A tyrosine in a loop near the start of the chain is the landmark of this site on a NUDIX hydrolase from Verrucomicrobiaceae. Beside that loop, a set of strands offers a mix of greasy and charged side chains.

The target: MVSNSFPSQSGNYFYEPVMQASAIPYEVTEEGIRVCLIATQNKKRWVFPKASQEGRCSREVAIRAAQEEAGVSGRISEKPVGHYKRLKGSCLYLVEVFPLEVTAYLRGWREIGERQRRWMDATQAAQVLVNPELQDMLWRALKALGPQVAAGAMQSGRVREQMS

The starting design, a 70-residue minibinder: MTAEELKIFKAILREFRQAIKEAKAKNGGKNDDEVDKKIAKRFKEKLKKQGLEEYGSVLDTLKEMMQQAN

Here is the predicted structure of the unmutated complex.
């Protein structure tokens, strides 16, 4: 019998999902859609803005994430385009993802200077989003924005190849 | 999700985890995958009734995580 200081496995607190929401900030241009990505803290990956929900509705959380991490605001979709799960350690994260049409740039925001911000067209974004679930969210956002946006991306020859 | 849907979703997830935990306790501290699958199916129906069917796969993930614990 081992009676030492090892903790018992009595709880399952680590299996409560951490609820988060994320925004895909975008602009519609004559040449197609552009999306805003931010670098991770270690600068090895590009991701969409994301924040923890903490009792608020996911749309409001996604709006705040775009403001605080990417310095943009705008019109967010009424429903998420999808969700994805992440396991980090023993914690499950559930992330709801909302396209957000940028209508304003903030003059200053919380993470300015700490995380790089880049605007990329859909093809560039698909290439740098190495996480397949983020690629899927990008595809769903493009699809949800409708034929006029898809037609613009299709003129660049990227939408069908990236969505399959 | 709205704030109200999040409350409902979290409550359903807590009930689901409790059901899995109770089933394990009734089985001598061991998970029974067939019982757990039936529990997951039951709770997926609860999600569907609340308009949250698209989140049903979260239950499968939680089940697998809880089965791998201990």
């Amino acid at each position: 019998m081992v009676s030492n200081s090892f903790p018992s496995q009595s709880g399952n607190y680590f299996y409560e999902p951490v609820m988060q929401a994320s925004a895909i900030p975008y602009e519609v241009t004559e040449e197609g859609i552009r999306v805003c990505l931010i670098a991770t803290q270690n600068k090895k990956r590009w991701v969409f803005p994301k924040a923890s929900q903490e009792g608020r509705c996911s749309r409001e959380v996604a709006i705040r994430a775009a403001q605080e991490e990417a310095g943009v605001s705008g019109r967010i979709s009424e429903k998420p385009v999808g969700h994805y799960k992440r396991l980090k350690g023993s914690c499950l994260y559930l992330v709801e993802v909302f396209p957000l049409e940028v209508t304003a740039y903030l003059r200053g925001w919380r993470e300015i200077g700490e995380r790089q911000r880049r605007w990329m067209d859909a093809t560039q974004a698909a290439q740098v989003l190495v996480n397949p679930e983020l690629q899927d969210m990008l595809w769903r956002a493009l699809k949800a924005l409708g034929p006029q946006v898809a037609a613009g991306a299709m003129q660049s020859g990227r939408v069908r190849e990236q969505m399959s | 999700m709205t704030a109200e849907e999040l409350k409902i979703f979290k409550a359903i997830l807590r009930e689901f985890r409790q059901a899995i935990k109770e089933a394990k306790a009734k089985n001598g501290g061991k998970n029974d995958d067939e019982v757990d699958k039936k529990i997951a199916k039951r709770f997926k129906e609860k999600l569907k009734k609340q308009g949250l069917e698209e989140y049903g796969s979260v239950l499968d993930t939680l089940k697998e995580m809880m089965q791998q614990a201990n």

The tyrosine is the target's Tyr15. The binder faces the site with its first and third helices and nearby loops, and each variant is compared with the working design, the best so far. All structures and binding effects here are computed, and would need experiments to confirm them.

## Position 57

Q: Where does changing serine 57 to aspartate leave the binder?

A: Ahead of the start in predicted binding. On the third helix, serine hydrogen-bonds to the target's Lys85. Aspartate turns that into a salt bridge and adds a hydrogen bond to the target's His83, so negative charge seems to suit this spot. This becomes the working design.

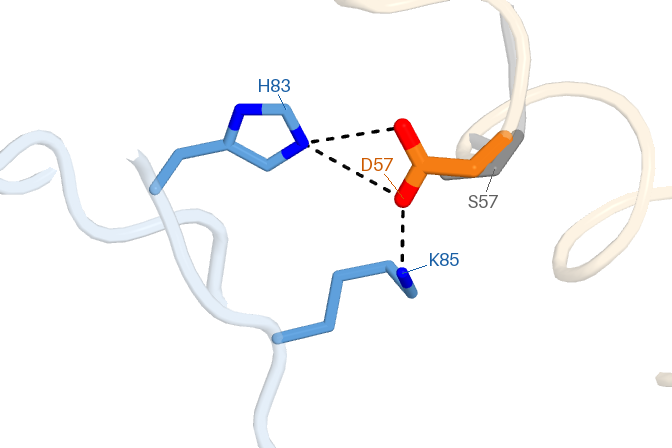
Serine 57 to aspartate beside the target's His83 and Lys85, with the old side chain gray, the new one orange and target residues blue. The close-ups each come from a single predicted structure, whose polar contacts are dashed; the text goes by what most predictions agree on, which may be fewer bonds.

## Positions 13, 17 and 57

Q: Leucine 13 to lysine, arginine 17 to isoleucine and aspartate 57 to leucine: tighter, looser or the same?

A: Far looser, by prediction, with no reliable bound structure. On the first helix, Leu13 rests on the target's Pro17, and Arg17 hydrogen-bonds to the backbone of the target's Tyr15. The variant puts charge at a greasy contact and removes polar groups at positions 17 and 57. Any of these could be responsible.

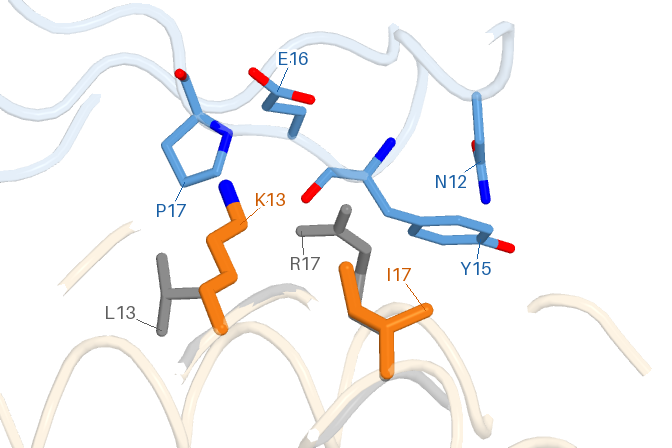
Arginine 17 to isoleucine and leucine 13 to lysine, overlaid on the earlier pose near the target's Tyr15, Glu16 and Pro17.

## Positions 9, 17 and 62

Q: Does binding improve with phenylalanine 9 to aspartate, arginine 17 to leucine and leucine 62 to methionine?

A: No, predicted binding declines steeply, and the binder's placement becomes uncertain. Phe9 normally covers the target's Met19 and Leu94, while Leu62 leans on the target's Tyr15. Burying aspartate against hydrophobic side chains is probably costly, though the other changes may contribute.

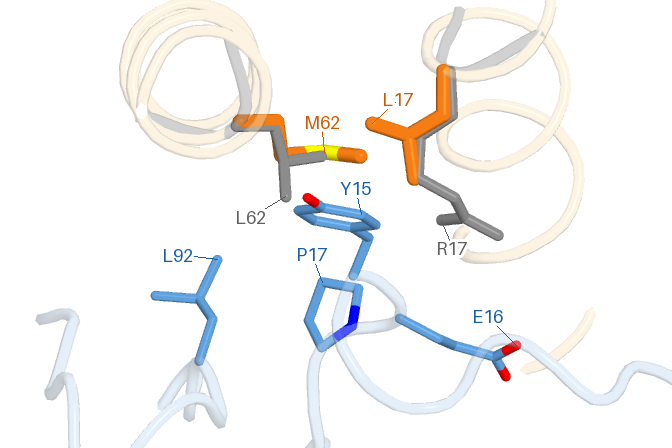
Arginine 17 to leucine and leucine 62 to methionine, placed on the earlier pose near the target's Tyr15, Glu16 and Leu92.

## Positions 6, 17 and 57

Q: How would leucine 6 to valine, arginine 17 to lysine and aspartate 57 to alanine affect the interaction?

A: They are predicted to weaken it greatly. Valine keeps the target's Gln53 but loses Met19. Lysine bonds to the target's backbone at Asn12 instead of Tyr15, and alanine only grazes the target's Lys85. Losing the salt bridge is a plausible part of the cost.

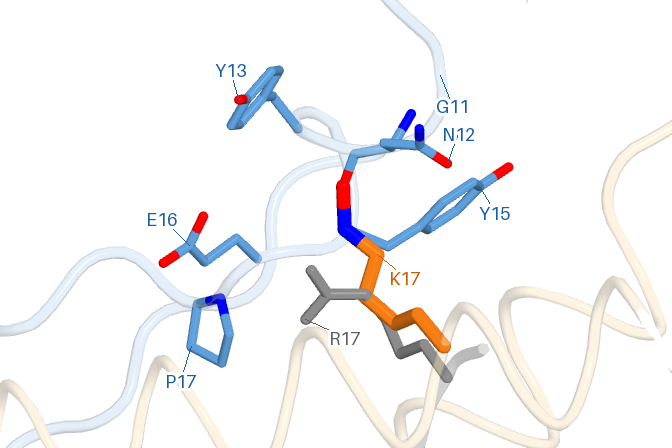
Arginine 17 to lysine near the target's Asn12, Tyr15 and Glu16.

## Positions 1 and 66

Q: Would methionine 1 to phenylalanine and methionine 66 to glutamate make the binder better or worse?

A: Worse, in the model. At the binder's tip, phenylalanine preserves the backbone hydrogen bonds to the target's Ser58 and Glu96 and adds contact with Met19. Glutamate, however, nearly loses the target's Tyr15, where methionine sat snugly. That lost packing may outweigh the gain.

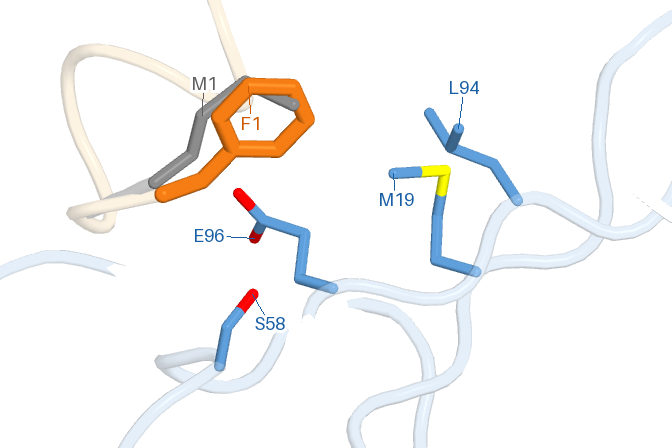
Methionine 1 to phenylalanine among the target's Met19, Ser58 and Glu96.

## Positions 55, 65 and 66

Q: What is the likely effect of tyrosine 55 to isoleucine, methionine 65 to leucine and methionine 66 to leucine?

A: A large predicted loss, with no dependable binding geometry. The binder's loop residue Tyr55 lies against the target's His83 and hydrogen-bonds to Glu96, a bond isoleucine cannot make. Both methionines touch the target's Tyr15, and shorter, branched leucines may fit less well.

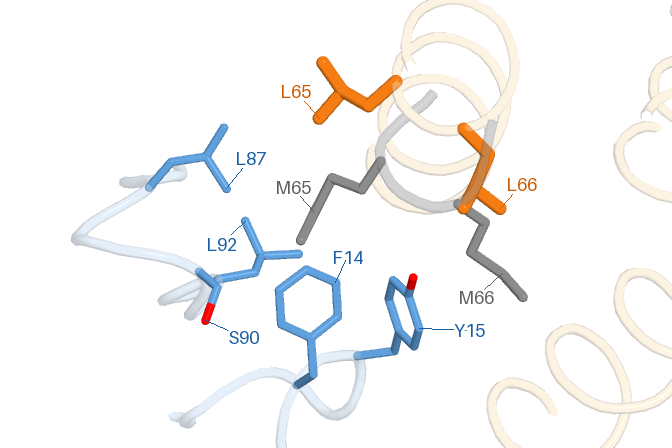
Methionines 65 and 66 to leucine, overlaid on the earlier pose near the target's Tyr15, Leu87 and Leu92.

## Positions 2 and 6

Q: Where do threonine 2 to asparagine and leucine 6 to glutamine put the binder?

A: Ahead of the working design, as computed. Position 2 only brushes the target's Cys57 either way. Glutamine trades leucine's packing on the target's Met19 and Gln53 for hydrogen bonds to Gln53 and the Arg56 backbone, while the binder's Lys10 now meets Met19. An amide seems suited to this polar edge, though it is not tested alone. Both changes carry forward.

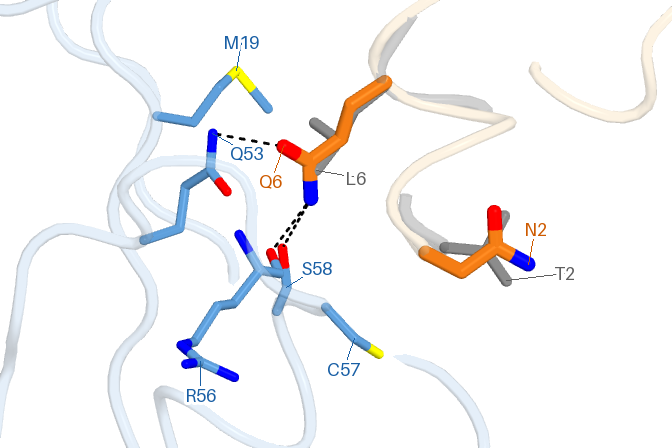
Leucine 6 to glutamine and threonine 2 to asparagine beside the target's Gln53, Arg56 and Cys57.

## Positions 3 and 58

Q: Alanine 3 to leucine and valine 58 to leucine: tighter, looser or the same?

A: Looser, by prediction. Leu3 gains packing against the target's Gly55 and Arg56. Leu58 leaves the target's Leu94 for Pro17, Lys85 and Leu92. The contacts offer no clear explanation, although valine's fit against Leu94 may matter.

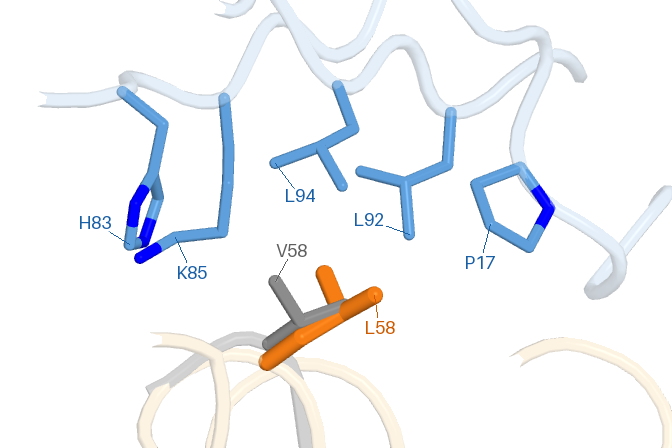
Valine 58 to leucine among the target's Pro17, Lys85, Leu92 and Leu94.

## Position 65

Q: Does methionine 65 to isoleucine improve binding?

A: No, predicted binding is about on a par. Isoleucine keeps the target's Tyr15 and swaps Tyr13 and Leu92 for Leu87, while the binder's Arg17 loses its bond to the target's backbone. This patch apparently accepts another hydrophobic shape. The working design keeps methionine.

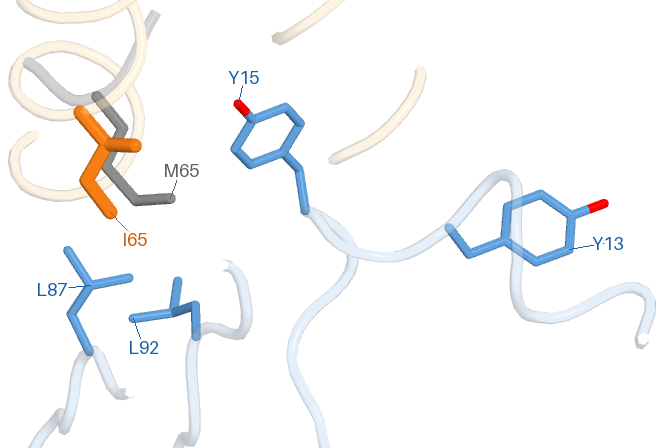
Methionine 65 to isoleucine near the target's Tyr13, Tyr15, Leu87 and Leu92.

## Positions 3, 17 and 61

Q: How would alanine 3 to proline, arginine 17 to glutamine and threonine 61 to leucine alter the interaction?

A: They are predicted to strengthen it. Proline, which suits a helix start, settles against the target's Arg56 and Cys57. Glutamine keeps the bond to the target's Tyr15 backbone and adds contact with Phe14. Leucine keeps the target's Lys85 but loses Leu92.

The binder's Arg14 also reaches the target's Phe14, and its Lys21 bonds to the Gly11 backbone. A closer fit along the first helix may explain the gain. All three changes join the working design.

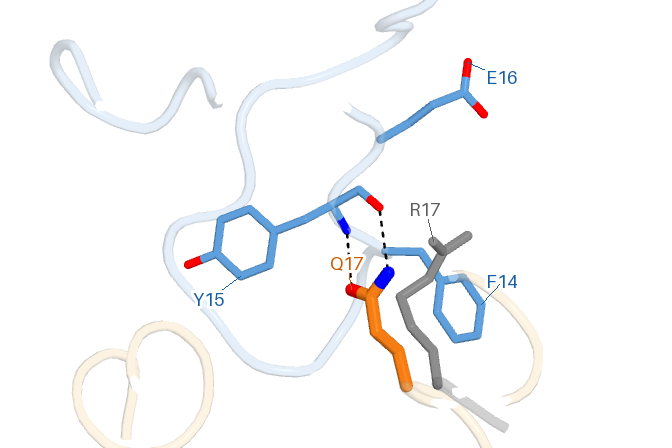
Arginine 17 to glutamine beside the target's Phe14, Tyr15 and Glu16.

## Positions 55, 61 and 65

Q: Would tyrosine 55 to glutamate, leucine 61 to alanine and methionine 65 to glutamine be better or worse?

A: Much worse by prediction, with no convincing complex. Glutamate replaces a hydrogen-bond donor to the target's Glu96 with a like charge. Alanine offers the target's Lys85 less surface, and glutamine brings polarity to its Leu87 and Leu92. Each could hurt.

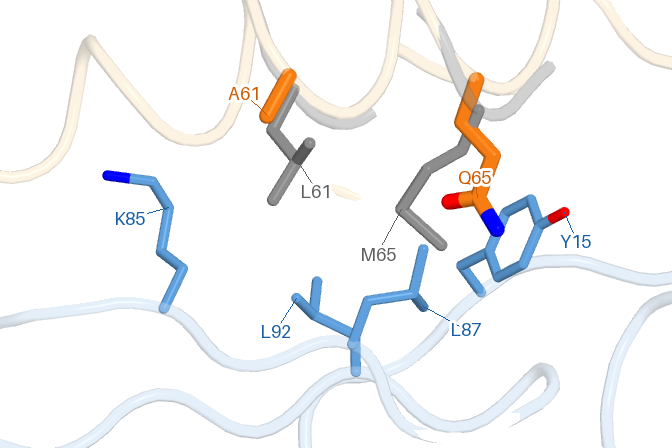
Methionine 65 to glutamine and leucine 61 to alanine, placed on the earlier pose near the target's Tyr15, Lys85, Leu87 and Leu92.

## Positions 1 and 65

Q: What should we expect from methionine 1 to threonine and methionine 65 to asparagine?

A: A predicted loss in binding. Threonine adds a hydrogen bond to the target's Glu96 but gives up Met19. Asparagine keeps the target's Leu87, losing Tyr15 and Leu92. The binder's Lys10 also loses its salt bridge to the target's Glu16. The new bond apparently cannot repay these losses.

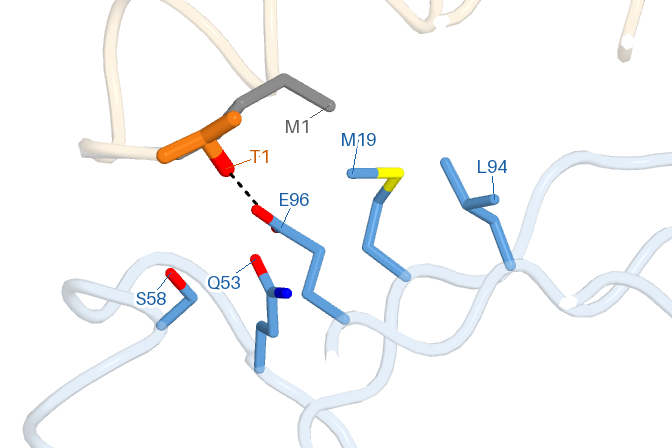
Methionine 1 to threonine near the target's Met19, Ser58 and Glu96.

## Positions 3, 10 and 55

Q: Where does the design stand with proline 3 to glutamate, lysine 10 to arginine and tyrosine 55 to arginine?

A: Far behind in predicted binding, with no trustworthy placement. Position 10 keeps its charge, but the variant removes proline from the target's Arg56 and Cys57, and an aromatic ring from its His83 and Leu94. Those swaps are the likelier causes.

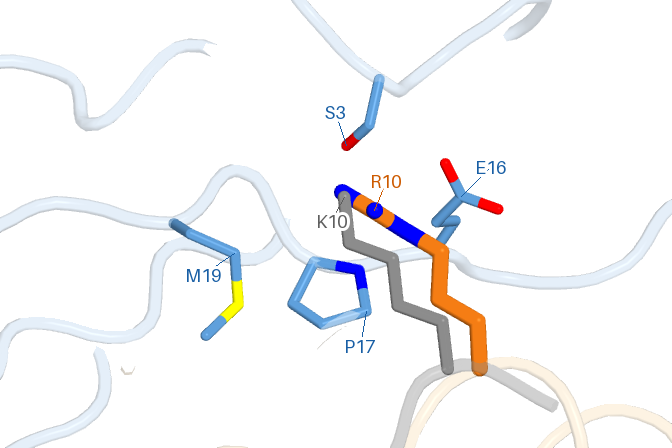
Lysine 10 to arginine, overlaid on the earlier pose near the target's Glu16, Pro17 and Met19.

## Positions 10 and 61

Q: Lysine 10 to arginine and leucine 61 to glutamine: tighter, looser or the same?

A: About the same, as modelled, so neither is kept. Arginine preserves the salt bridge to the target's Glu16 but loses Met19. Glutamine touches the target's Lys85 and Leu92. Both positions seem tolerant, which points to positions 3 or 55 in the previous variant.

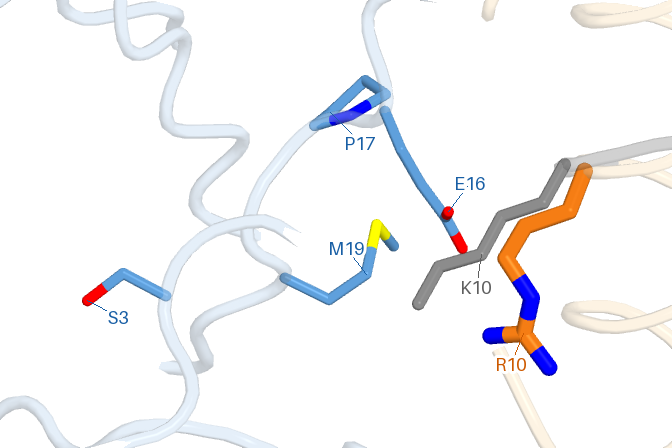
Lysine 10 to arginine beside the target's Glu16, Pro17 and Met19.

## Positions 1 and 55

Q: Do methionine 1 to isoleucine and tyrosine 55 to phenylalanine improve binding?

A: No, predicted binding declines. Isoleucine retains methionine's contacts, and phenylalanine still lies against the target's His83, Leu94 and Glu96. What disappears is the hydroxyl's hydrogen bond to Glu96, making it the likeliest cause.

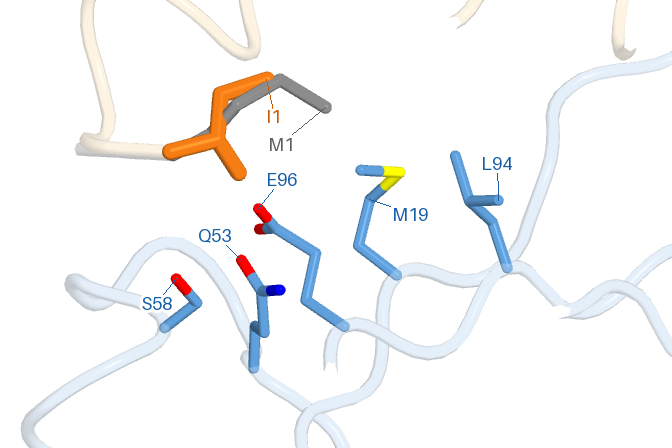
Methionine 1 to isoleucine among the target's Met19, Ser58 and Glu96.

## Positions 3, 9 and 58

Q: How would proline 3 to leucine, phenylalanine 9 to histidine and valine 58 to isoleucine affect the interaction?

A: They are predicted to weaken it sharply. Leucine loses the target's Cys57, while isoleucine adds its Leu92. Histidine loses the target's Met19 and scarcely reaches Leu94. A smaller, more polar ring probably covers this greasy patch poorly, though its effect is not isolated.

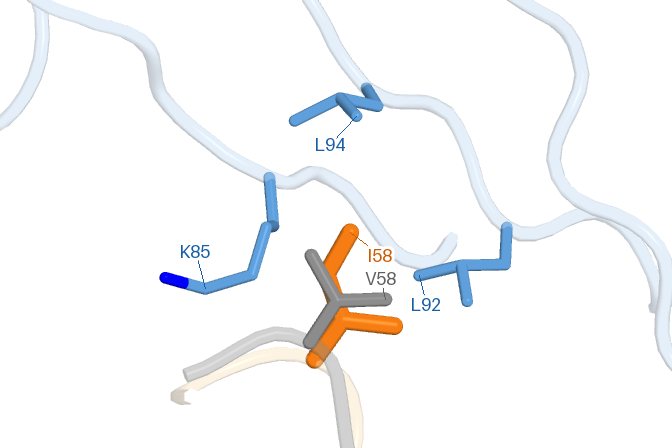
Valine 58 to isoleucine against the target's Lys85, Leu92 and Leu94.

## What the predictions favor

The best design carries Asn2, Pro3, Gln6, Gln17, Asp57 and Leu61. Its predicted binding is far better than the starting design's, and its interface is modelled with confidence.

The final sequence: MNPEEQKIFKAILREFQQAIKEAKAKNGGKNDDEVDKKIAKRFKEKLKKQGLEEYGDVLDLLKEMMQQAN

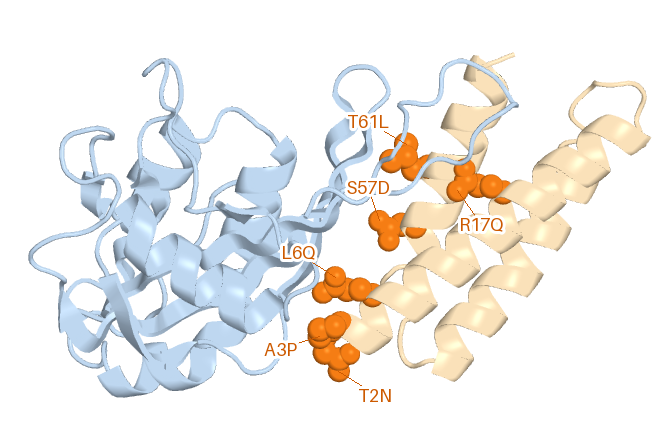
The final complex, with the target pale blue, the binder pale orange and side chains that differ from the start as orange spheres.

The predictions favor a hydrophobic center. The binder's Phe9 and Val58 cover the target's Leu94, its Leu13 meets Pro17, and its Leu62, Met65 and Met66 gather around Tyr15. Isoleucine also serves at position 65, and positions 10 and 61 allow some latitude.

Around that center, they favor matched polar groups. The binder's Asp57 pairs with the target's His83 and Lys85, the only gain traced to a single change. Its Tyr55 offers a hydroxyl to Glu96, its Lys10 a positive charge to Glu16, and its Gln6 and Gln17 amides to the target's loops. At the tip, the backbone of the binder's Met1 bonds to the target's Ser58 and Glu96, with Pro3 packed nearby.

Most warnings come from combined changes, so they are tentative. Avoid polar or charged side chains at binder positions 9, 13, 65 and 66, purely greasy ones at 17 and 57, and any replacement for Tyr55 that gives up its ring or hydroxyl.